Antibody Fv design against the UPF0235 protein KDK06_03800

The target is the UPF0235 protein KDK06_03800 from a Gammaproteobacteria bacterium.

Target sequence: MSWYNWQGADLLLTIHARPNARQAGIDGLHGAALAVRVAAPARDNRANVALCETLADAFAVPRRQVVLERGHGGRDKRLRVIAPPALPDWFLALGGTPPD

Starting heavy (HC) and light (LC) chains, each numbered sequentially: VH: QVQLVQSGAEVKKPGASVKVSCKASGYLLYAYITSWVRQAPGQGIEWMGWIIPMRGKTNYAQKVQGRVTMTTDRSTSTAYMDLRSLRSDDTAVYYCAREEFYDPSFLGGTPYKDVWGQGTTVTVSS VL: DVVMTQSPLSLPVTLGQPASISCRSSQSLVDENGKILLNWFQQRPGQSPRRLIYKASNRLSGVPDRFSGSGSGTDFTLKISRVEAEDVGFYYCMQDLQPPYTFGGGTKVEIK

Backbone model:
């Protein structure tokens, strides 16, 4: 299972969230997931909001184009980035590729 | 390293077309937005448009809408700007640039590097 | 279109002295995420433009800390705390909130 997957123009990400971090950031891959530090408490709503904000910034999309689809109550999450116009350097460095 | 190299200077007559190339090296052109701007002699910078290769979308400034086509060739890693029906006021230096987004949340990541072509002088004269 | 108005158009400065450039937008540059989509560019004589500041106040890597950006809403300022000889050239603000992306008219910084 891959840490990312394209569904048309949309990027689906498998996320392992690490809440209560001092700073938000991308930790690279953890197994089949992208490890993401979240600078928010582990309360479901706050960590989820911070995660979506972090990825919206990373992909240069409005926050409404980042949708948490699964895993609202846990650390393992499925997240959609709707039609990103570009891919961040870390995505490519981790072996991600653009859609066909 | 990461760079954009543009085609050479062009001299054109009014009514002609010009196609400026912008070859990317050191990065995956398809994964980034490429913008085109121009600067007439002694003037400021005018944005002409951008292309999003991954989405197959373009956006052109109103002043050039209908006369400009921006494309990319993924196999040659080259962006193109084709400006038609040239007029003397199209005389300018044309630049391509990689649009960037900044992600301070990526710890240990490389900060945004500004990537611009060297410019292509297009002179339109009778 | 978002109109960007810069002042002054020409800014002669003594070496080592501060410089301040103003930019005003015809509408707020705050996006739906609360980010301010205002950039500052430098263009040295004979060179391509170079971005100095993004999101109003963030310096790009390699930009000296004597450059700082500030402002919110529609009013923005680029400051150079101590002008050096290499700072000669044109400076432009630019909004990337919405296409068409638009630049200010430019400010020429020169040593007097």
């Amino acid at each position: 299972m891959s840490w990312y997957n394209w569904q048309g123009a949309d990027l689906l990400l498998t996320i392992h969230a690490r809440p209560n971090a001092r700073q938000a950031g991308i930790d690279g891959l953890h197994g089949a997931a992208l490890a993401v530090r979240v600078a928010a408490p582990a309360r479901d709503n706050r960590a989820n909001v911070a995660l979506c904000e972090t990825l919206a910034d990373a992909f240069a999309v409005p926050r409404r184009q980042v949708v948490l689809e699964r895993g609202h109550g846990g650390r393992d999450k499925r997240l959609r980035v709707i039609a990103p116009p570009a891919l961040p350097d870390w995505f490519l460095a981790l072996g991600g590729t653009p859609p066909d | 390293q990461v760079q954009l190299v543009q085609s050479g200077a062009e001299v054109k007559k009014p009514g002609a077309s010009v196609k400026v190339s912008c070859k990317a090296s050191g990065y995956l052109l398809y994964a980034y937005i490429t913008s085109w701007v121009r600067q007439a002699p002694g003037q400021g910078i005018e944005w002409m448009g951008w292309i999003i290769p991954m989405r197959g979308k373009t956006n052109y400034a109103q002043k050039v809408q209908g006369r400009v086509t921006m494309t990319t060739d993924r196999s040659t890693s080259t962006a193109y700007m084709d400006l038609r029906s040239l007029r003397s006021d199209d005389t300018a230096v044309y630049y391509c640039a990689r649009e960037e987004f900044y992600d301070p949340s990526f710890l240990g990541g490389t900060p945004y590097k500004d990537v611009w072509g060297q410019g292509t002088t297009v002179t339109v004269s009778s | 279109d978002v109109v960007m108005t810069q002042s002054p158009l020409s800014l002669p400065v003594t070496l080592g002295q501060p410089a301040s450039i103003s930019c005003r937008s015809s509408q707020s540059l705050v996006d739906e995420n609360g980010k301010i989509l205002l950039n500052w560019f430098q263009q040295r004589p004979g060179q391509s433009p170079r971005r100095l500041i993004y999101k109003a106040s963030n310096r790009l890597s390699g930009v000296p800390d004597r450059f700082s950006g500030s402002g919110s809403g529609t009013d923005f300022t680029l400051k150079i705390s101590r002008v050096e000889a290499e700072d000669v050239g044109f400076y432009y603000c630019m909004q990337d909130l919405q296409p068409p992306y638009t630049f200010g008219g430019g400010t020429k910084v020169e040593i007097k």

All structures and binding outcomes here are computed predictions, with no experimental measurement behind them.

1. With HC A31->D and HC S105->A, the Fv is predicted to bind far more loosely than the starting design. HC A31, in CDR-H1, forms a backbone hydrogen bond with target L87 and nestles against L87 and L92, while HC S105, in CDR-H3, only grazes target A24, G25 and I26. The variant has no reliable pose. A carboxylate between leucines is the likelier problem, though the mutations are not separated. The start remains the working design.

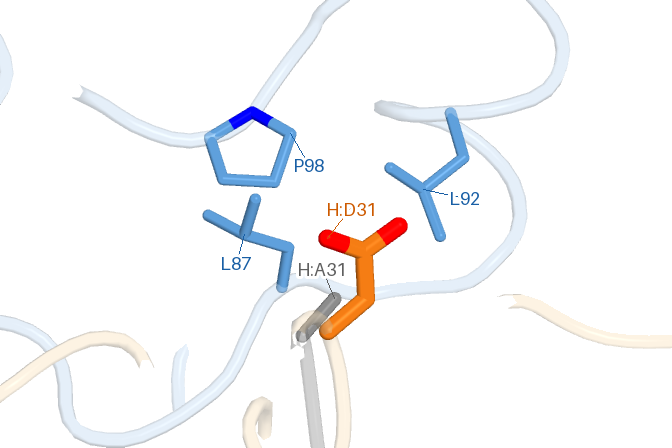
HC A31->D near target L87, L92 and P98, with the variant laid onto the earlier pose, the old side chain gray, the new one orange and target residues blue. Only one of the repeated predictions is pictured each time, with dashes for its possible hydrogen bonds; the text counts only contacts that most of the models share.

2. Predicted affinity for HC I52->R, HC Y102->R and LC N33->G is severely compromised. HC R52 still rests on target P85, but HC I33 loses its contact there. HC R102 gains a salt bridge to target D89 and touches P88. In CDR-L1, glycine gives up the hydrogen bond from LC N33 to the backbone of target R63. The new charge pair apparently cannot offset the other changes, and none of the mutations is kept.

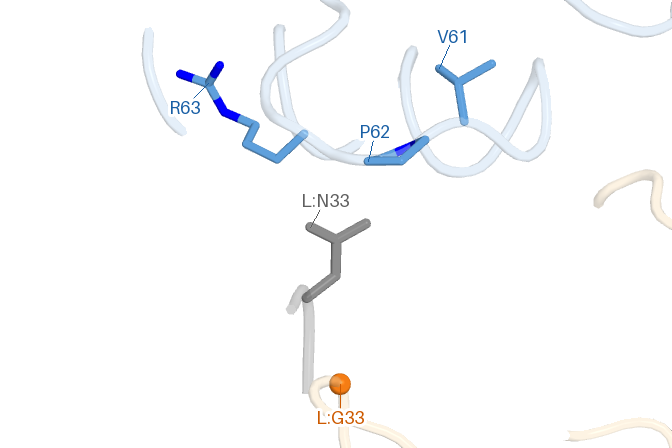
LC N33->G beside target V61, P62 and R63.

3. This variant carries HC I52->Y and is predicted to underperform the working design by a wide margin. The CDR-H2 isoleucine lies against target P85, and with tyrosine the complex cannot be placed with confidence. As the only mutation, it accounts for the loss, probably because the ring is too large for the space beside the proline. HC I52 stays.

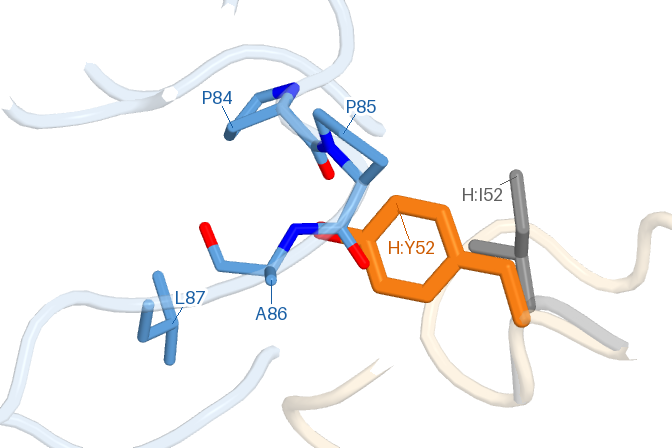
HC I52->Y beside target P84, P85, A86 and L87, with the variant laid onto the earlier pose.

4. Computed affinity after HC Y32->D and HC D103->W stands about level with that of the working design. HC Y32 hydrogen-bonds to target D89 and contacts L92, whereas aspartate merely brushes A86. HC W103 is as peripheral as the residue it replaces, grazing target D89 instead of D57, A58 and W90. HC A31 also loses target L92, and HC F106 loses W90. These losses do not explain an even result, and neither mutation is adopted.

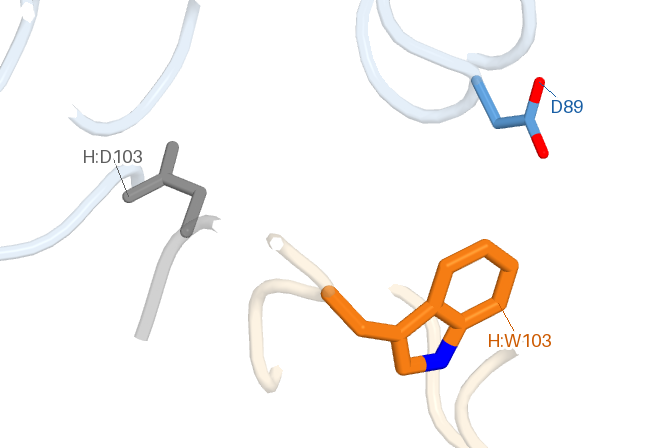
HC D103->W near target D89, with the old binder laid onto the new pose.

5. With HC Y102->W, HC F106->L and LC K35->R, the Fv is expected to bind much like the working design. HC position 102 stays at the fringe of target D57. Leucine trades the contacts of HC F106 with target I26 and W90 for a light touch on I26. LC R35 preserves the salt bridge to target D57, suggesting that either basic side chain serves. The working design is unchanged.

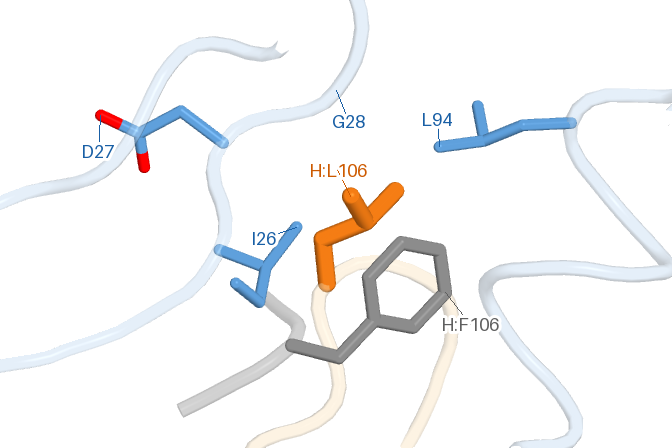
HC F106->L near target I26, D27, G28 and L94, with the old binder laid onto the new pose.

6. Predicted affinity for HC F101->I, HC D103->E and HC L107->I, all in CDR-H3, is improved. HC I101 keeps target A60, A86 and P88 and exchanges L87 for F59, remaining in nonpolar surroundings. The longer HC E103 reaches target D57, although this brings like charges together. HC I107 forms a backbone hydrogen bond with the target strand at I26 and leans on R37, where leucine only skimmed I26. LC N33 loses some contact with target R63. A better-seated loop may explain the gain, which cannot be assigned to one mutation here. This becomes the working design.

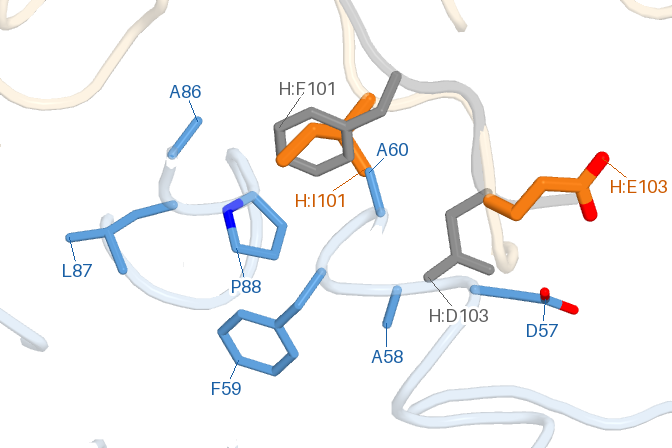
HC F101->I and HC D103->E among target D57, A58, F59, A60, A86, L87 and P88.

7. This variant carries HC S105->L and is predicted to outperform the working design. In that design HC S105 has a backbone hydrogen bond to target I26; leucine lacks it and only brushes target Q23 through I26 and R37. LC N33 regains its fuller contact with target R63, while HC F106 loses target L94. The gain belongs to this mutation, but the contacts offer no clear reason for it. HC L105 is carried forward.

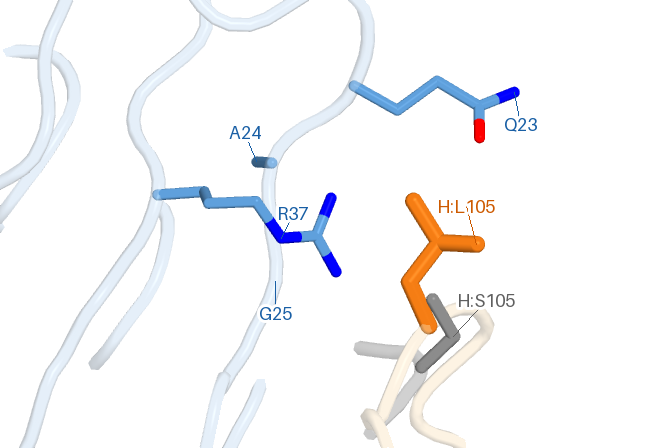
HC S105->L near target Q23, A24, G25 and R37.

8. Computed affinity after HC I101->F stands below that of the working design. The restored ring keeps the isoleucine's contacts with target F59, A60, A86 and P88 and adds L87, and HC E100 no longer sits near the like charge of target D89. Both changes look helpful, so the contacts do not explain the decline. Isoleucine is preferred in this background and stays.

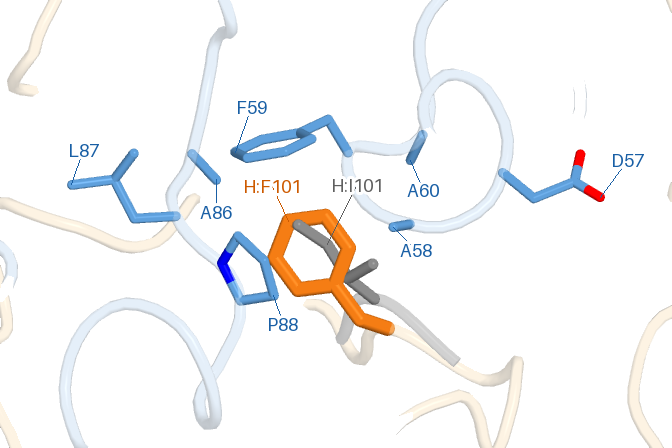
HC I101->F among target D57, A58, F59, A60, A86, L87 and P88.

9. With HC Y30->R and HC R98->L, the Fv is predicted to bind far more loosely. HC Y30 lies on P98 in the target's tail, a typical pairing of an aromatic ring with proline. HC R98, at the base of CDR-H3, hardly reaches target D89 but may support the loop. No dependable pose emerges, and either substitution could be responsible. Both are dropped.

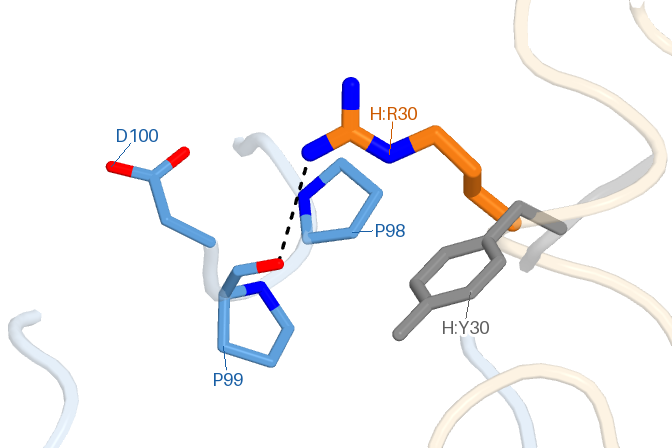
HC Y30->R beside target P98, P99 and D100.

10. Predicted affinity for HC Y102->H and LC E32->D is compromised. Neither residue at HC position 102 holds a steady contact with the target. LC D32 retains the salt bridge to target R64 but loses the glutamate's contact with P62. The longer acid therefore seems to contribute shape as well as charge, although an indirect effect of the histidine is possible. The working design stands.

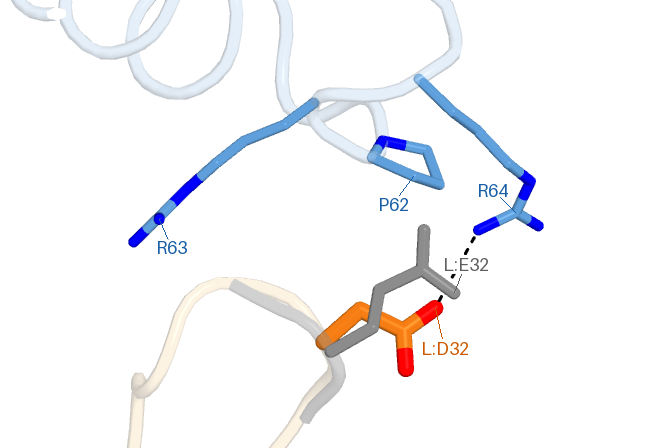
LC E32->D beside target P62, R63 and R64.

11. This variant carries HC A31->F and LC E32->A and is predicted to underperform the working design badly. Phenylalanine puts bulk where HC A31 holds the backbone of target L87, and LC A32 cannot pair with target R64. The model finds no trustworthy pose. Both replacements of HC A31 accompany a lost pose, which suggests a need for a small side chain, but neither is tested alone. The variant is set aside.

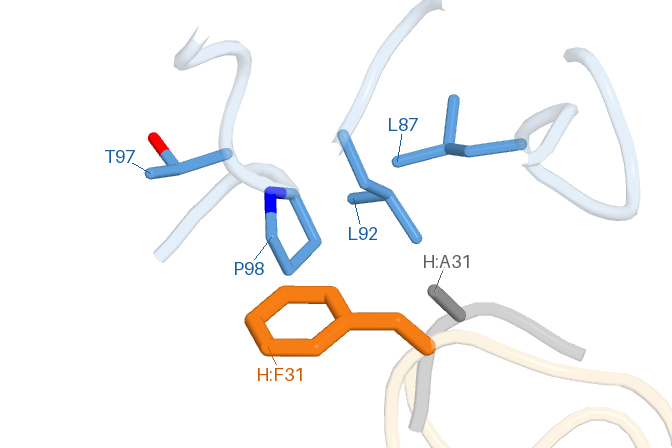
HC A31->F near target L87, L92, T97 and P98, with the variant laid onto the earlier pose.

12. Computed affinity after HC I101->N, HC Y102->F and HC E103->D stands far below that of the working design. Asparagine keeps target A60 but loses F59, A86 and P88. HC F102 remains out of steady contact, HC D103 is marginal near target D57, and LC N33 loses some contact with target R63. A polar amide in the nonpolar patch is the most plausible cause, though it is not isolated. Nothing is carried forward.

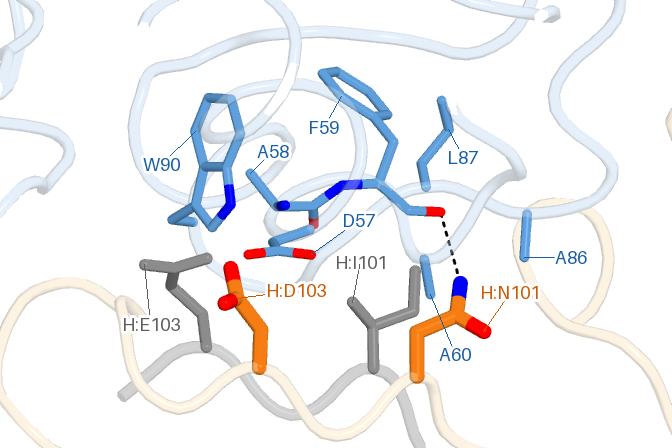
HC I101->N and HC E103->D among target D57, A58, F59, A60, A86, L87 and W90.

13. With LC N33->G and LC K35->V, the Fv is expected to bind far more loosely. Glycine removes the hydrogen bonds to the backbone of target V61 and R63, and valine removes the salt bridge to target D57. Neither new residue holds the target, and LC E32 slips off target P62. CDR-L1 thus appears to be an important polar anchor, and its original residues stay.

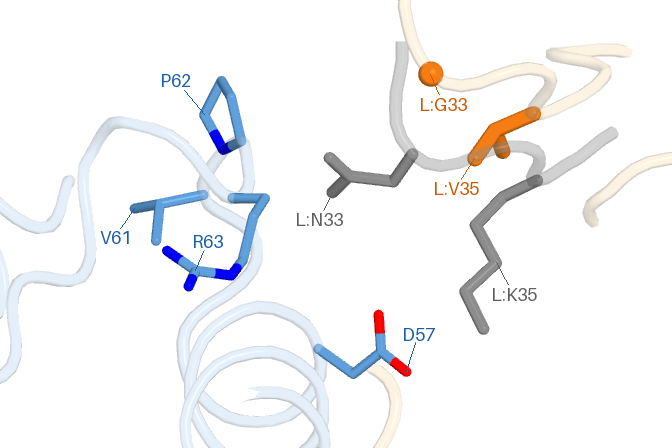
LC N33->G and LC K35->V near target D57, V61, P62 and R63.

14. Predicted affinity for HC F106->K is compromised. The phenylalanine sits against target I26 and W90, while lysine only skims I26. HC L105 and HC I107 pick up those two target residues respectively, but HC I101 loses target F59 and P88. Since leucine is tolerated here in variant 5, the cost may come from introducing charge and shifting the loop more than from losing the ring. HC F106 stays.

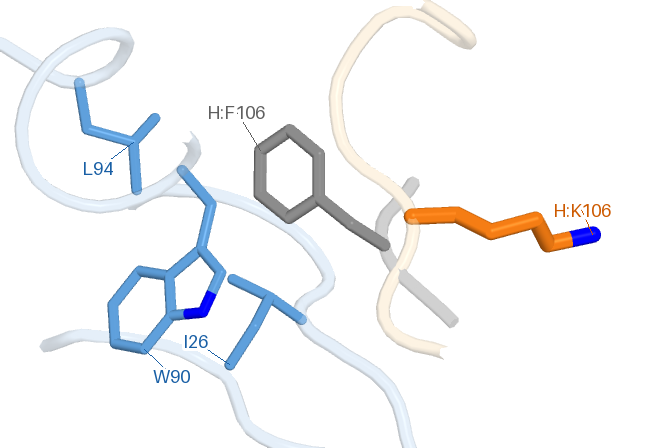
HC F106->K near target I26, W90 and L94.

15. This variant carries HC Y32->R and HC I101->F and is predicted to outperform the working design. Arginine turns the hydrogen bond with target D89 into a salt bridge, although HC positions 31 and 32 both lose target L92. HC F101 again adds target L87, and HC E100 is again clear of target D89. Because HC I101->F alone lowers predicted affinity in variant 8, the arginine makes the difference, probably through charge pairing. Its effect alongside HC I101 is untested. Both mutations are kept.

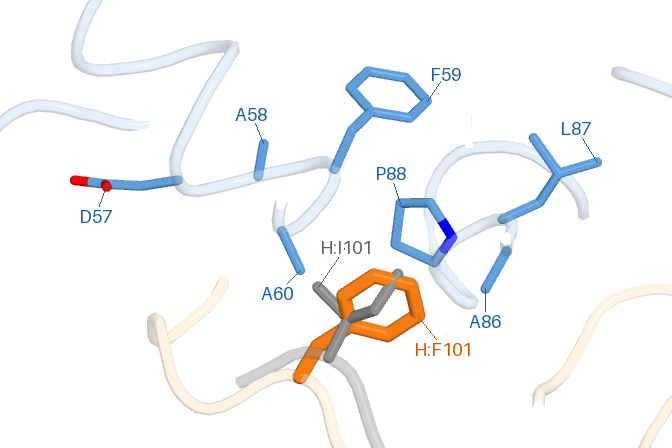
HC I101->F among target D57, A58, F59, A60, A86, L87 and P88.

Variant 15 is the best design overall, with a confidently modelled interface and far better predicted binding than the start. Its net mutations are HC Y32->R, D103->E, S105->L and L107->I.

Final sequences: VH: QVQLVQSGAEVKKPGASVKVSCKASGYLLYARITSWVRQAPGQGIEWMGWIIPMRGKTNYAQKVQGRVTMTTDRSTSTAYMDLRSLRSDDTAVYYCAREEFYEPLFIGGTPYKDVWGQGTTVTVSS VL: DVVMTQSPLSLPVTLGQPASISCRSSQSLVDENGKILLNWFQQRPGQSPRRLIYKASNRLSGVPDRFSGSGSGTDFTLKISRVEAEDVGFYYCMQDLQPPYTFGGGTKVEIK

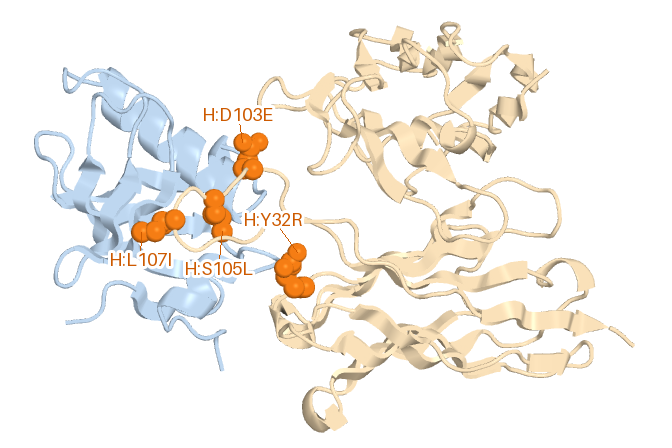
The final complex, with the target pale blue, the binder pale orange and side chains that differ from the start as orange spheres.

The predictions favor close nonpolar cover of the target stretch from P85 to P88. HC I33, I52 and R55 meet target P85, HC M54 covers A86 and L87, and the small HC A31 bonds to the L87 backbone. HC position 101 bridges this stretch to target F59 and A60 and appears to need a hydrophobic side chain, either isoleucine or, alongside HC R32, phenylalanine. HC L28, Y30 and M54 gather around target P98.

Around that core, the predictions favor complementary polar groups: arginine at HC 32 for target D89, lysine or arginine at LC 35 for D57, glutamate at LC 32 for R64 and P62, and asparagine at LC 33 for the R63 backbone. Framework HC R74 also pairs with target D100, though it is never varied. Leucine at HC 105 and a nonpolar residue at HC 106 are favored despite having no firm contact in the final model.

The clearest things to avoid are tyrosine at HC 52 and lysine at HC 106, each predicted to weaken binding on its own. Combined mutations also argue against charge or bulk at HC 31, a polar residue at HC 101, replacing HC Y30 and R98 together, and stripping the polar side chains from CDR-L1.